# Exploring a minibinder interface on a DUF3833 family protein

The target is a DUF3833 family protein.

Target sequence: MTIQSLRPMPRILFLFAAALIASSGTTQAQLEAAPTGRNFDPVAFFSGSTEGRGVLKKTFSAKQTTHVTGVGTMRADGHLIIDQEVRIEGEKIQNRHWQLHEVRPGNFSGTISDAKGVVTAAVAGNRLNISYKMKDGGMSVVQVLTMAADGRSVHNTMKIKKFGIVFATLDETIRKV

Starting minibinder: MTEKDKELLERYKKEVKKVEEEMKKNGSSFSFIAKDVLALEKFKENPEEFERLVELIKEQQKQ

All structures here were modeled, and the effects on binding are estimates that no experiment has tested.

## The first and third helices

The first trial changed Tyr12 to Gly in the binder's first helix, where the tyrosine lay against the target's Phe60. The predicted effect was negative. Glycine made no lasting contact, and the binder's Gln60 and Gln61 lost touch with the target's Phe60 and Thr59, respectively. Removing the ring probably cost both packing and helix stability.

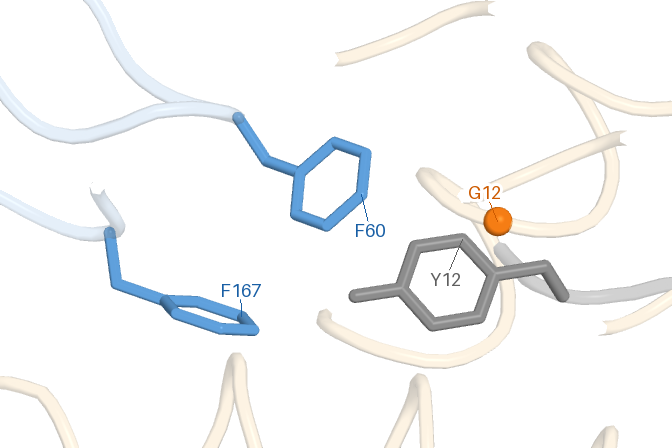
Tyr12 to Gly near the target's Phe60 and Phe167, with the old side chain in gray, the new one in orange and target residues in blue. Throughout, dashed lines are the polar contacts of just the one model drawn; the description keeps to bonds found in a majority of the models.

In the third helix, the binder's Lys58 rested on the target's Ile165. Trial 2, Lys58 to Tyr, was predicted to be deleterious. Tyrosine still reached Ile165, so the contacts explain little, although a flexible chain may fit here better than a ring.

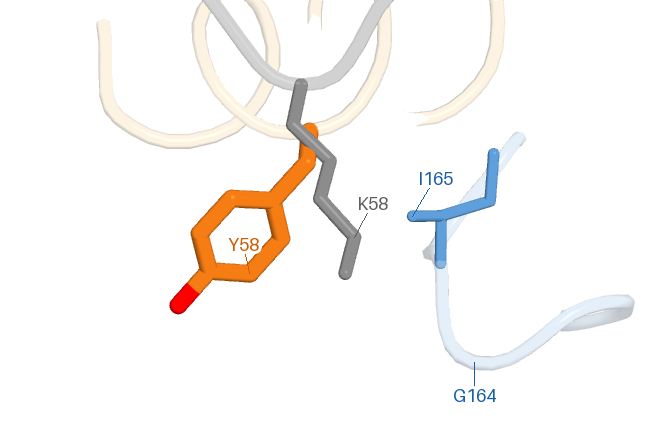
Lys58 to Tyr beside the target's Gly164 and Ile165.

## Along the second helix

Trial 3 combined Val37 to Leu with Leu40 to Asn. The valine sat against the target's Gly137, Met139, Lys162 and Phe167, and the leucine against its Phe163. A large loss was predicted. The binder shifted, Leu37 held no steady contact, and Asn40 only grazed the target's Lys162 and Phe163. The salt bridge from the binder's Glu41 to Lys162 also broke. Disrupted hydrophobic packing was the likely cause, though neither mutation could be blamed alone.

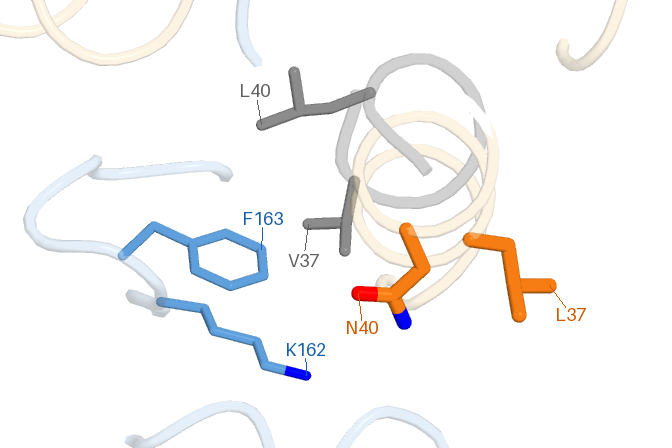
Val37 to Leu and Leu40 to Asn near the target's Lys162 and Phe163, with the old binder overlaid on the new pose.

The binder's Phe32 touched the target's Leu56, Lys58, Ile88, Glu91 and Ile160, and made a backbone hydrogen bond to that lysine. In trial 4, Phe32 to Tyr was predicted to be neutral and was not kept. Tyrosine retained the bond and the packing on Leu56, Ile88 and Glu91, suggesting that either aromatic ring could serve.

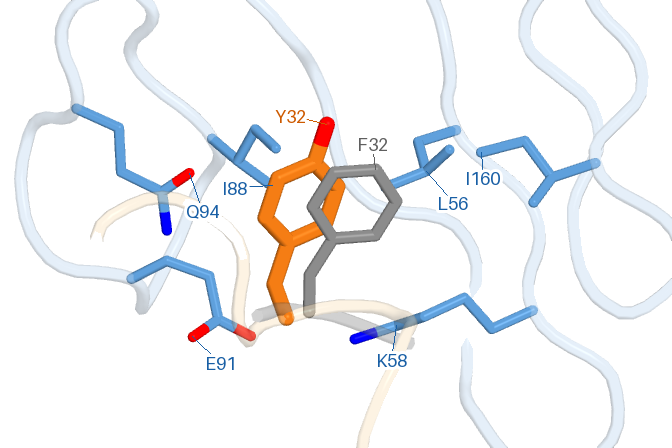
Phe32 to Tyr among the target's Leu56, Lys58, Ile88 and Glu91.

Trial 5 paired Val37 to Ile, at the site by the target's Gly137 and Met139, with Glu41 to Asp. The glutamate paired with the target's Lys162 and leaned on its Phe163. Together, the mutations brought a predicted loss. Isoleucine kept valine's contacts except Gly137, while aspartate still met Phe163 but formed no salt bridge. The shorter acid probably could not reach, though the extra bulk at 37 may also have mattered.

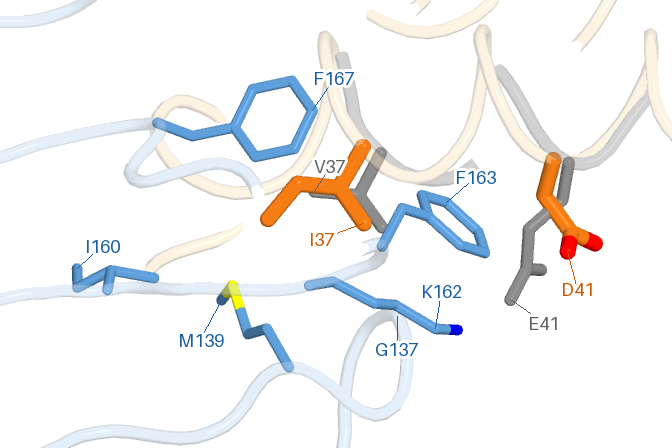
Val37 to Ile and Glu41 to Asp beside the target's Gly137, Met139, Lys162 and Phe163.

Phe32 to Tyr returned in trial 6, at the target's Leu56 and Ile88 patch, alongside Glu7 to Lys at a first-helix position with no steady target contact. The predicted effect was neutral, and the incumbent stayed. Tyrosine again lay on the target's Leu56, Ile88 and Glu91, now without the backbone bond, while Lys7 found no partner.

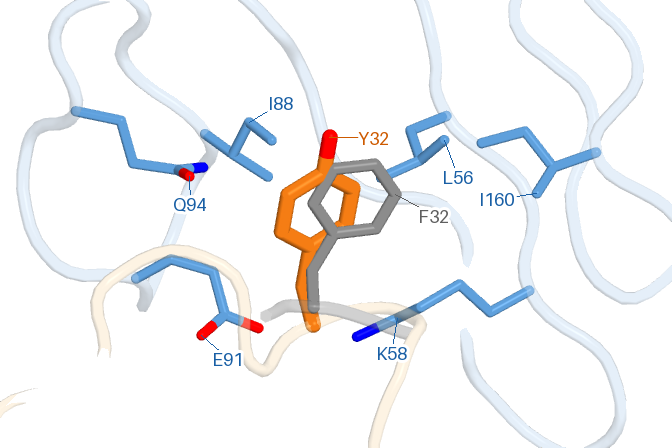
Phe32 to Tyr near the target's Leu56, Ile88 and Glu91.

Trial 7 changed the binder's Asp36 to Gln, replacing an acid that lay against the target's Phe167. This was predicted to be beneficial, and the design became the incumbent. Glutamine kept that packing and added a hydrogen bond to the backbone of the target's Thr59. A longer, uncharged side chain probably suited the aromatic neighbor, and its amide could donate a hydrogen bond.

The surroundings changed too. The binder's Glu20 now bonded to the target's Ser61, and its Ser29 to the target's Lys58 and Gln64, while its Phe32 left the Leu56 and Ile88 patch.

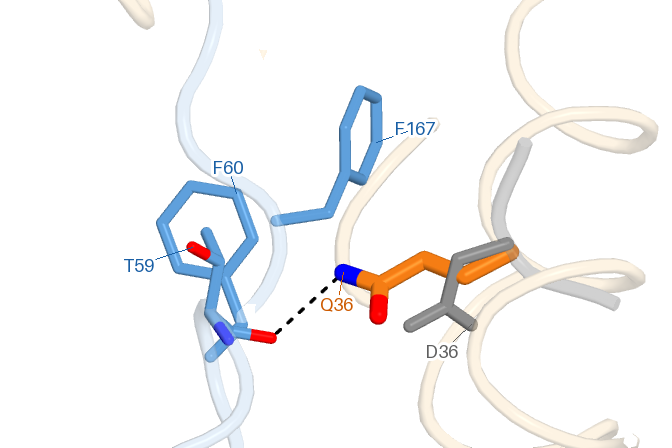
Asp36 to Gln beside the target's Thr59, Phe60 and Phe167.

Trial 8 tested Ser29 to Ile, where the binder's serine hydrogen-bonded to the target's Lys58, Gln64 and Glu91. The model predicted a loss. Isoleucine settled instead against the target's Val86, Gln94 and Arg96, and the bonds from the binder's Glu20 and Gln36 disappeared. The new packing apparently could not replace the polar network around the hydroxyl.

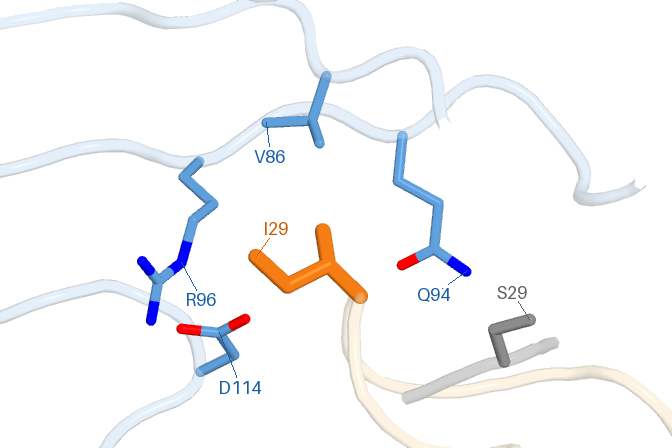
Ser29 to Ile near the target's Val86, Gln94 and Arg96, with the old binder overlaid on the new pose.

In the incumbent, the binder's Val37 touched the target's Met139, Lys162 and Phe167. Trial 9, Val37 to Trp, had a negative predicted effect. Tryptophan kept those partners and reached the target's Phe163, but the binder's Leu40 and Glu41 lost that ring, and the Glu41 salt bridge broke. Together with the leucine and isoleucine trials, this suggested little room for anything larger than valine.

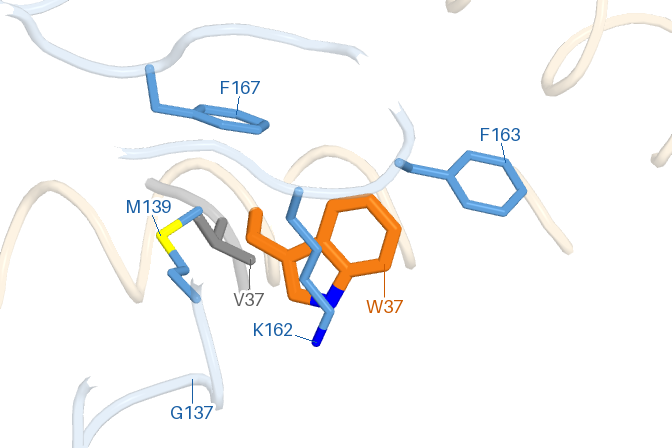
Val37 to Trp among the target's Met139, Lys162, Phe163 and Phe167.

Trial 10 changed the binder's Phe32 to Leu, removing a ring that now rested on the target's Lys58 and Ser61. It was predicted to be deleterious. Leucine only brushed the target's Lys58 and Glu91, and the binder's Ser29 lost its bond to that lysine. Since tyrosine had been tolerated, a broad aromatic face probably mattered more than hydrophobicity alone.

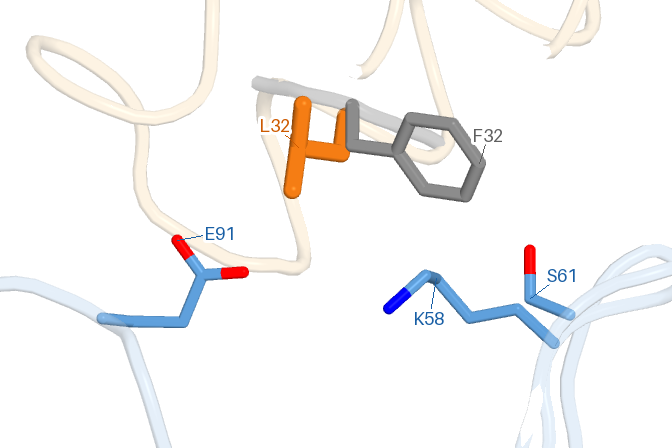
Phe32 to Leu beside the target's Lys58, Ser61 and Glu91.

## The helices on either side

Trial 11 revisited the binder's Lys58, then lying across the target's Gly164 and Ile165, with Lys58 to His. The predicted effect was negative. Histidine scarcely reached Ile165, and hydrogen bonds from the binder's Glu20 and Ser29 were lost. As with tyrosine, a ring seemed a poor substitute for lysine's flexible chain.

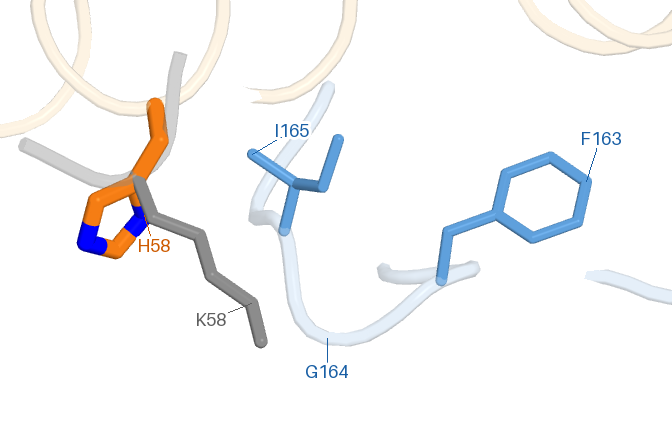
Lys58 to His near the target's Gly164 and Ile165.

Trial 12 joined Val19 to Ile with Gln61 to Asn. The binder's valine had no steady target contact, while its glutamine hydrogen-bonded to the target's Thr59 and Val166 backbone and also packed on Val166. The pair gave a predicted gain and was carried forward. Asparagine kept both bonds without the packing, and Ile19 stayed off the target. The contacts did not explain the gain, and neither mutation was tested alone.

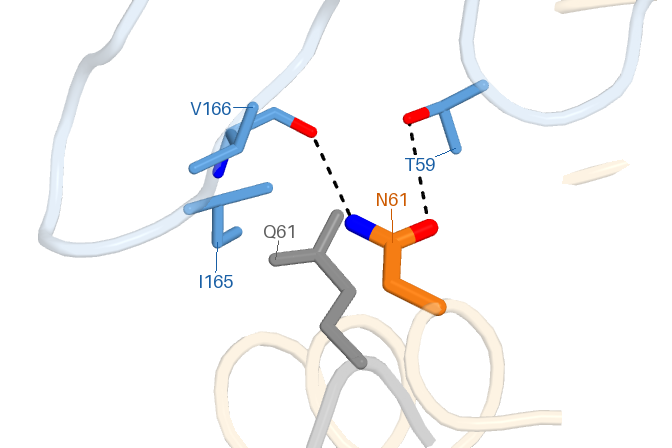
Gln61 to Asn beside the target's Thr59, Ile165 and Val166.

Trial 13 applied Glu7 to Lys by itself, at a binder position that still had no lasting target contact. It was predicted to be neutral and was not adopted. Lysine made no contact either, which probably explains why reversing the charge mattered so little.

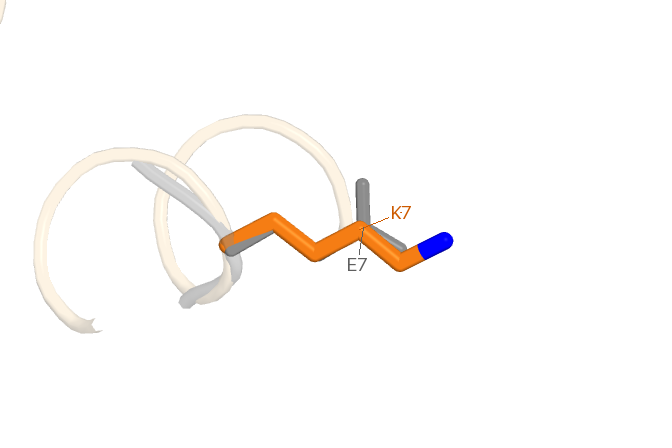
Glu7 to Lys, with no target residue near enough to be drawn.

## Across the second and third helices

The binder's Ala34 sat against the target's Asp136, and trial 14 changed Ala34 to Glu. The predicted effect was strongly negative. Glutamate placed its charge next to that aspartate, and the binder's Ser29 lost its bonds to the target's Lys58 and Gln64. Repulsion, perhaps compounded by bulk, was the likely cause.

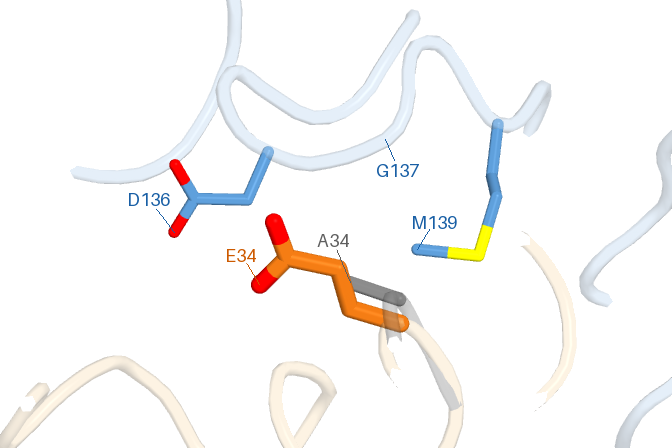
Ala34 to Glu beside the target's Asp136, Gly137 and Met139.

Trial 15 combined Phe32 to Tyr with Gln36 to Glu. The phenylalanine touched the target's Lys58 and Ser61, while the glutamine bonded to its Thr59 backbone and lay on its Phe167. The result was a large predicted loss. In a shifted pose, Tyr32 met the target's Leu56 and Ile88, and Glu36 traded the Thr59 bond for a salt bridge with the target's Lys58, which the binder's Ser29 released. Tyrosine's earlier neutrality cast suspicion on glutamate, which, like aspartate, lacks the amide donor. However, tyrosine was never tested alone on this incumbent.

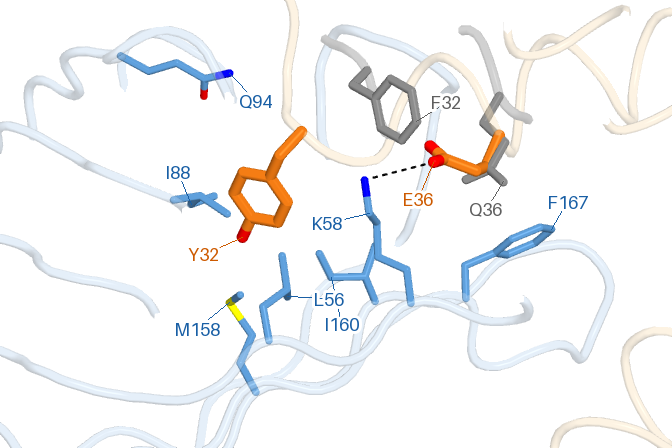
Phe32 to Tyr and Gln36 to Glu near the target's Leu56, Lys58, Ile88 and Phe167, with the old binder overlaid on the new pose.

In trial 16, Val54 to Met replaced a third-helix residue that packed on the target's Ile165. It was predicted to be highly deleterious. Methionine touched the target's Phe163 as well as Ile165, while the binder's Lys58 lost the target's Gly164. The longer chain may have crowded this loop, but these modest changes hardly accounted for so large an effect.

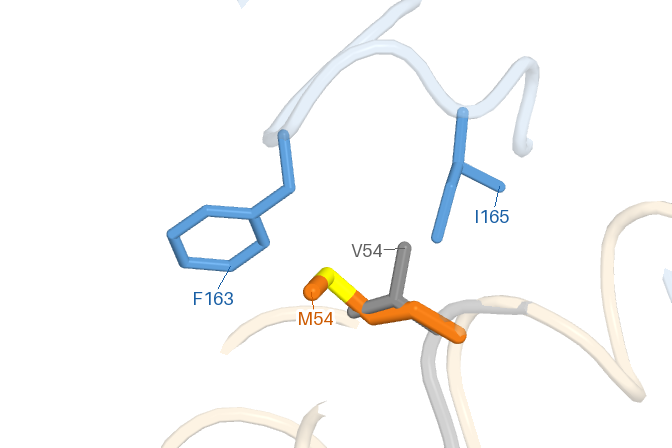
Val54 to Met against the target's Phe163 and Ile165.

Trial 17 made two mutations, Ser28 to Leu and Ala34 to Leu. The serine, in a binder loop, hydrogen-bonded to the target's Gln94, and the alanine touched its Asp136. A loss was predicted. Leu28 made no steady contact, Leu34 reached the target's Asp136 and Met139, and the binder's Ser29 again lost its bonds to the target's Lys58 and Gln64. That echoed Ala34 to Glu and hinted that bulk at 34 disturbs the helix, although the missing Ser28 bond could also have contributed.

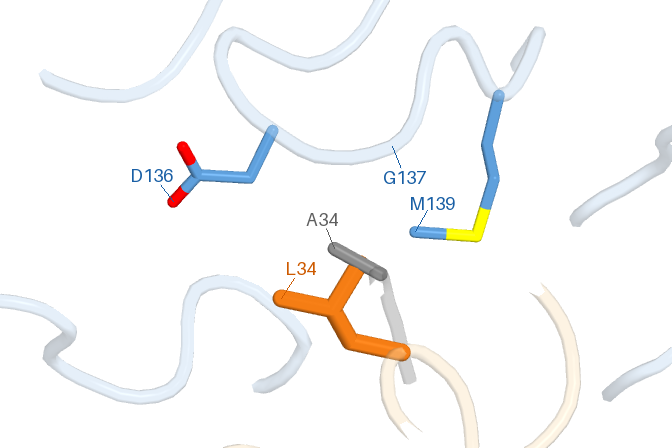
Ala34 to Leu near the target's Asp136 and Met139, with the old binder overlaid on the new pose.

The binder's Leu38 had touched the target's Gly137 at the start but had no steady contact in the incumbent. For Leu38 to Ala in trial 18, the predicted effect was positive, and the mutation was kept. Alanine made no contact either, but the binder's Phe30 gained packing on the target's Arg96 and Met158. Any benefit was probably indirect, perhaps from letting the helix settle differently.

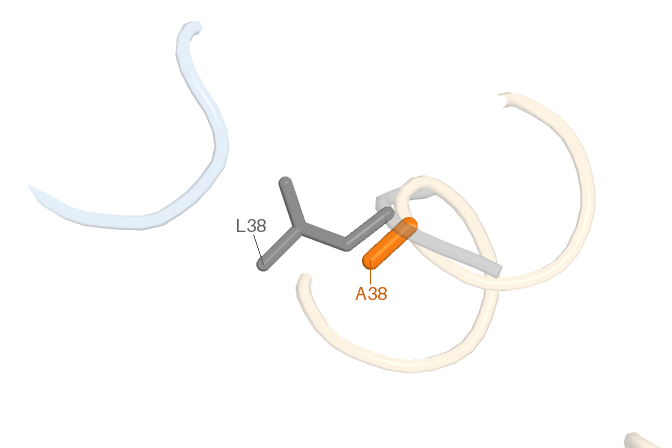
Leu38 to Ala, with no target residue close enough to be shown.

Trial 19 changed the binder's Gln60 to Tyr, where glutamine rested on the target's Phe60. It was predicted to be deleterious. Tyrosine packed on the same ring and gained no other partner, leaving the loss unexplained by the contacts.

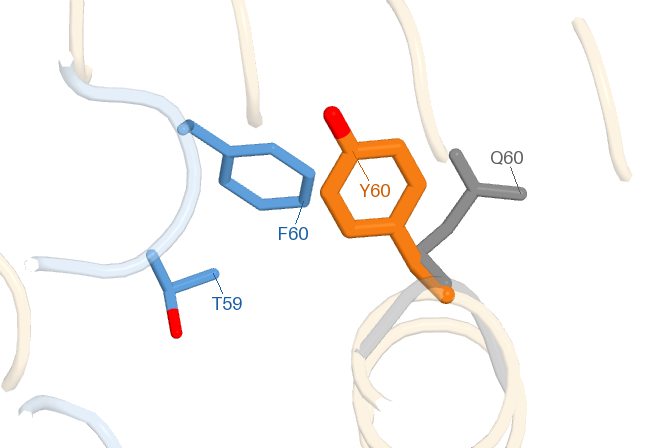
Gln60 to Tyr beside the target's Thr59 and Phe60.

## The whole interface

The best design was the one from trial 18, carrying Val19 to Ile, Asp36 to Gln, Leu38 to Ala and Gln61 to Asn. It showed a large predicted gain over the start, with a confidently modeled interface.

Final sequence: MTEKDKELLERYKKEVKKIEEEMKKNGSSFSFIAKQVAALEKFKENPEEFERLVELIKEQNKQ

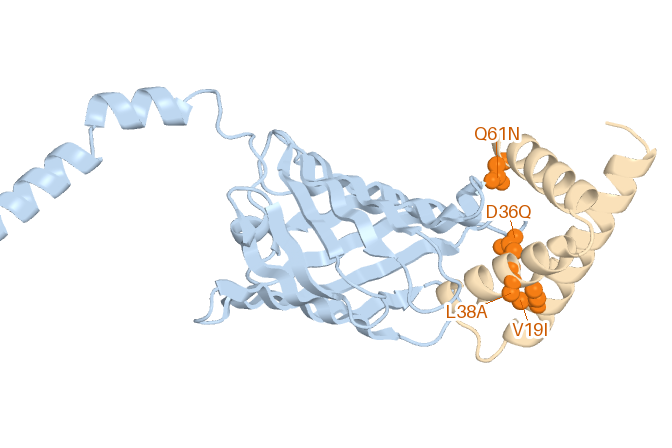
The whole final complex, with the target in pale blue, the binder in pale orange and side chains that differ from the start as orange spheres.

The predictions favor a closely fitted hydrophobic surface on the binder. Val37 meets the target's Met139 and Phe167, Leu40 its Phe163, Val54 and the flexible Lys58 its Ile165, and Tyr12 its Phe60. Position 32 prefers an aromatic ring, while 34 and 38 do best as alanine. The binder's Phe30, Ile33, Phe50 and Ile57 add packing but were never varied.

Around that surface, the models favor polar groups with the right reach: Ser29 for the target's Lys58, Gln64 and Glu91, Gln36 for its Thr59 backbone, an amide at 61 for its Thr59 and Val166, and Glu41 for its Lys162. They disfavor acids at binder positions 34 and 36, extra bulk at 34, 37 and 54, rings at 58 and 60, and stripping the side chain from 12.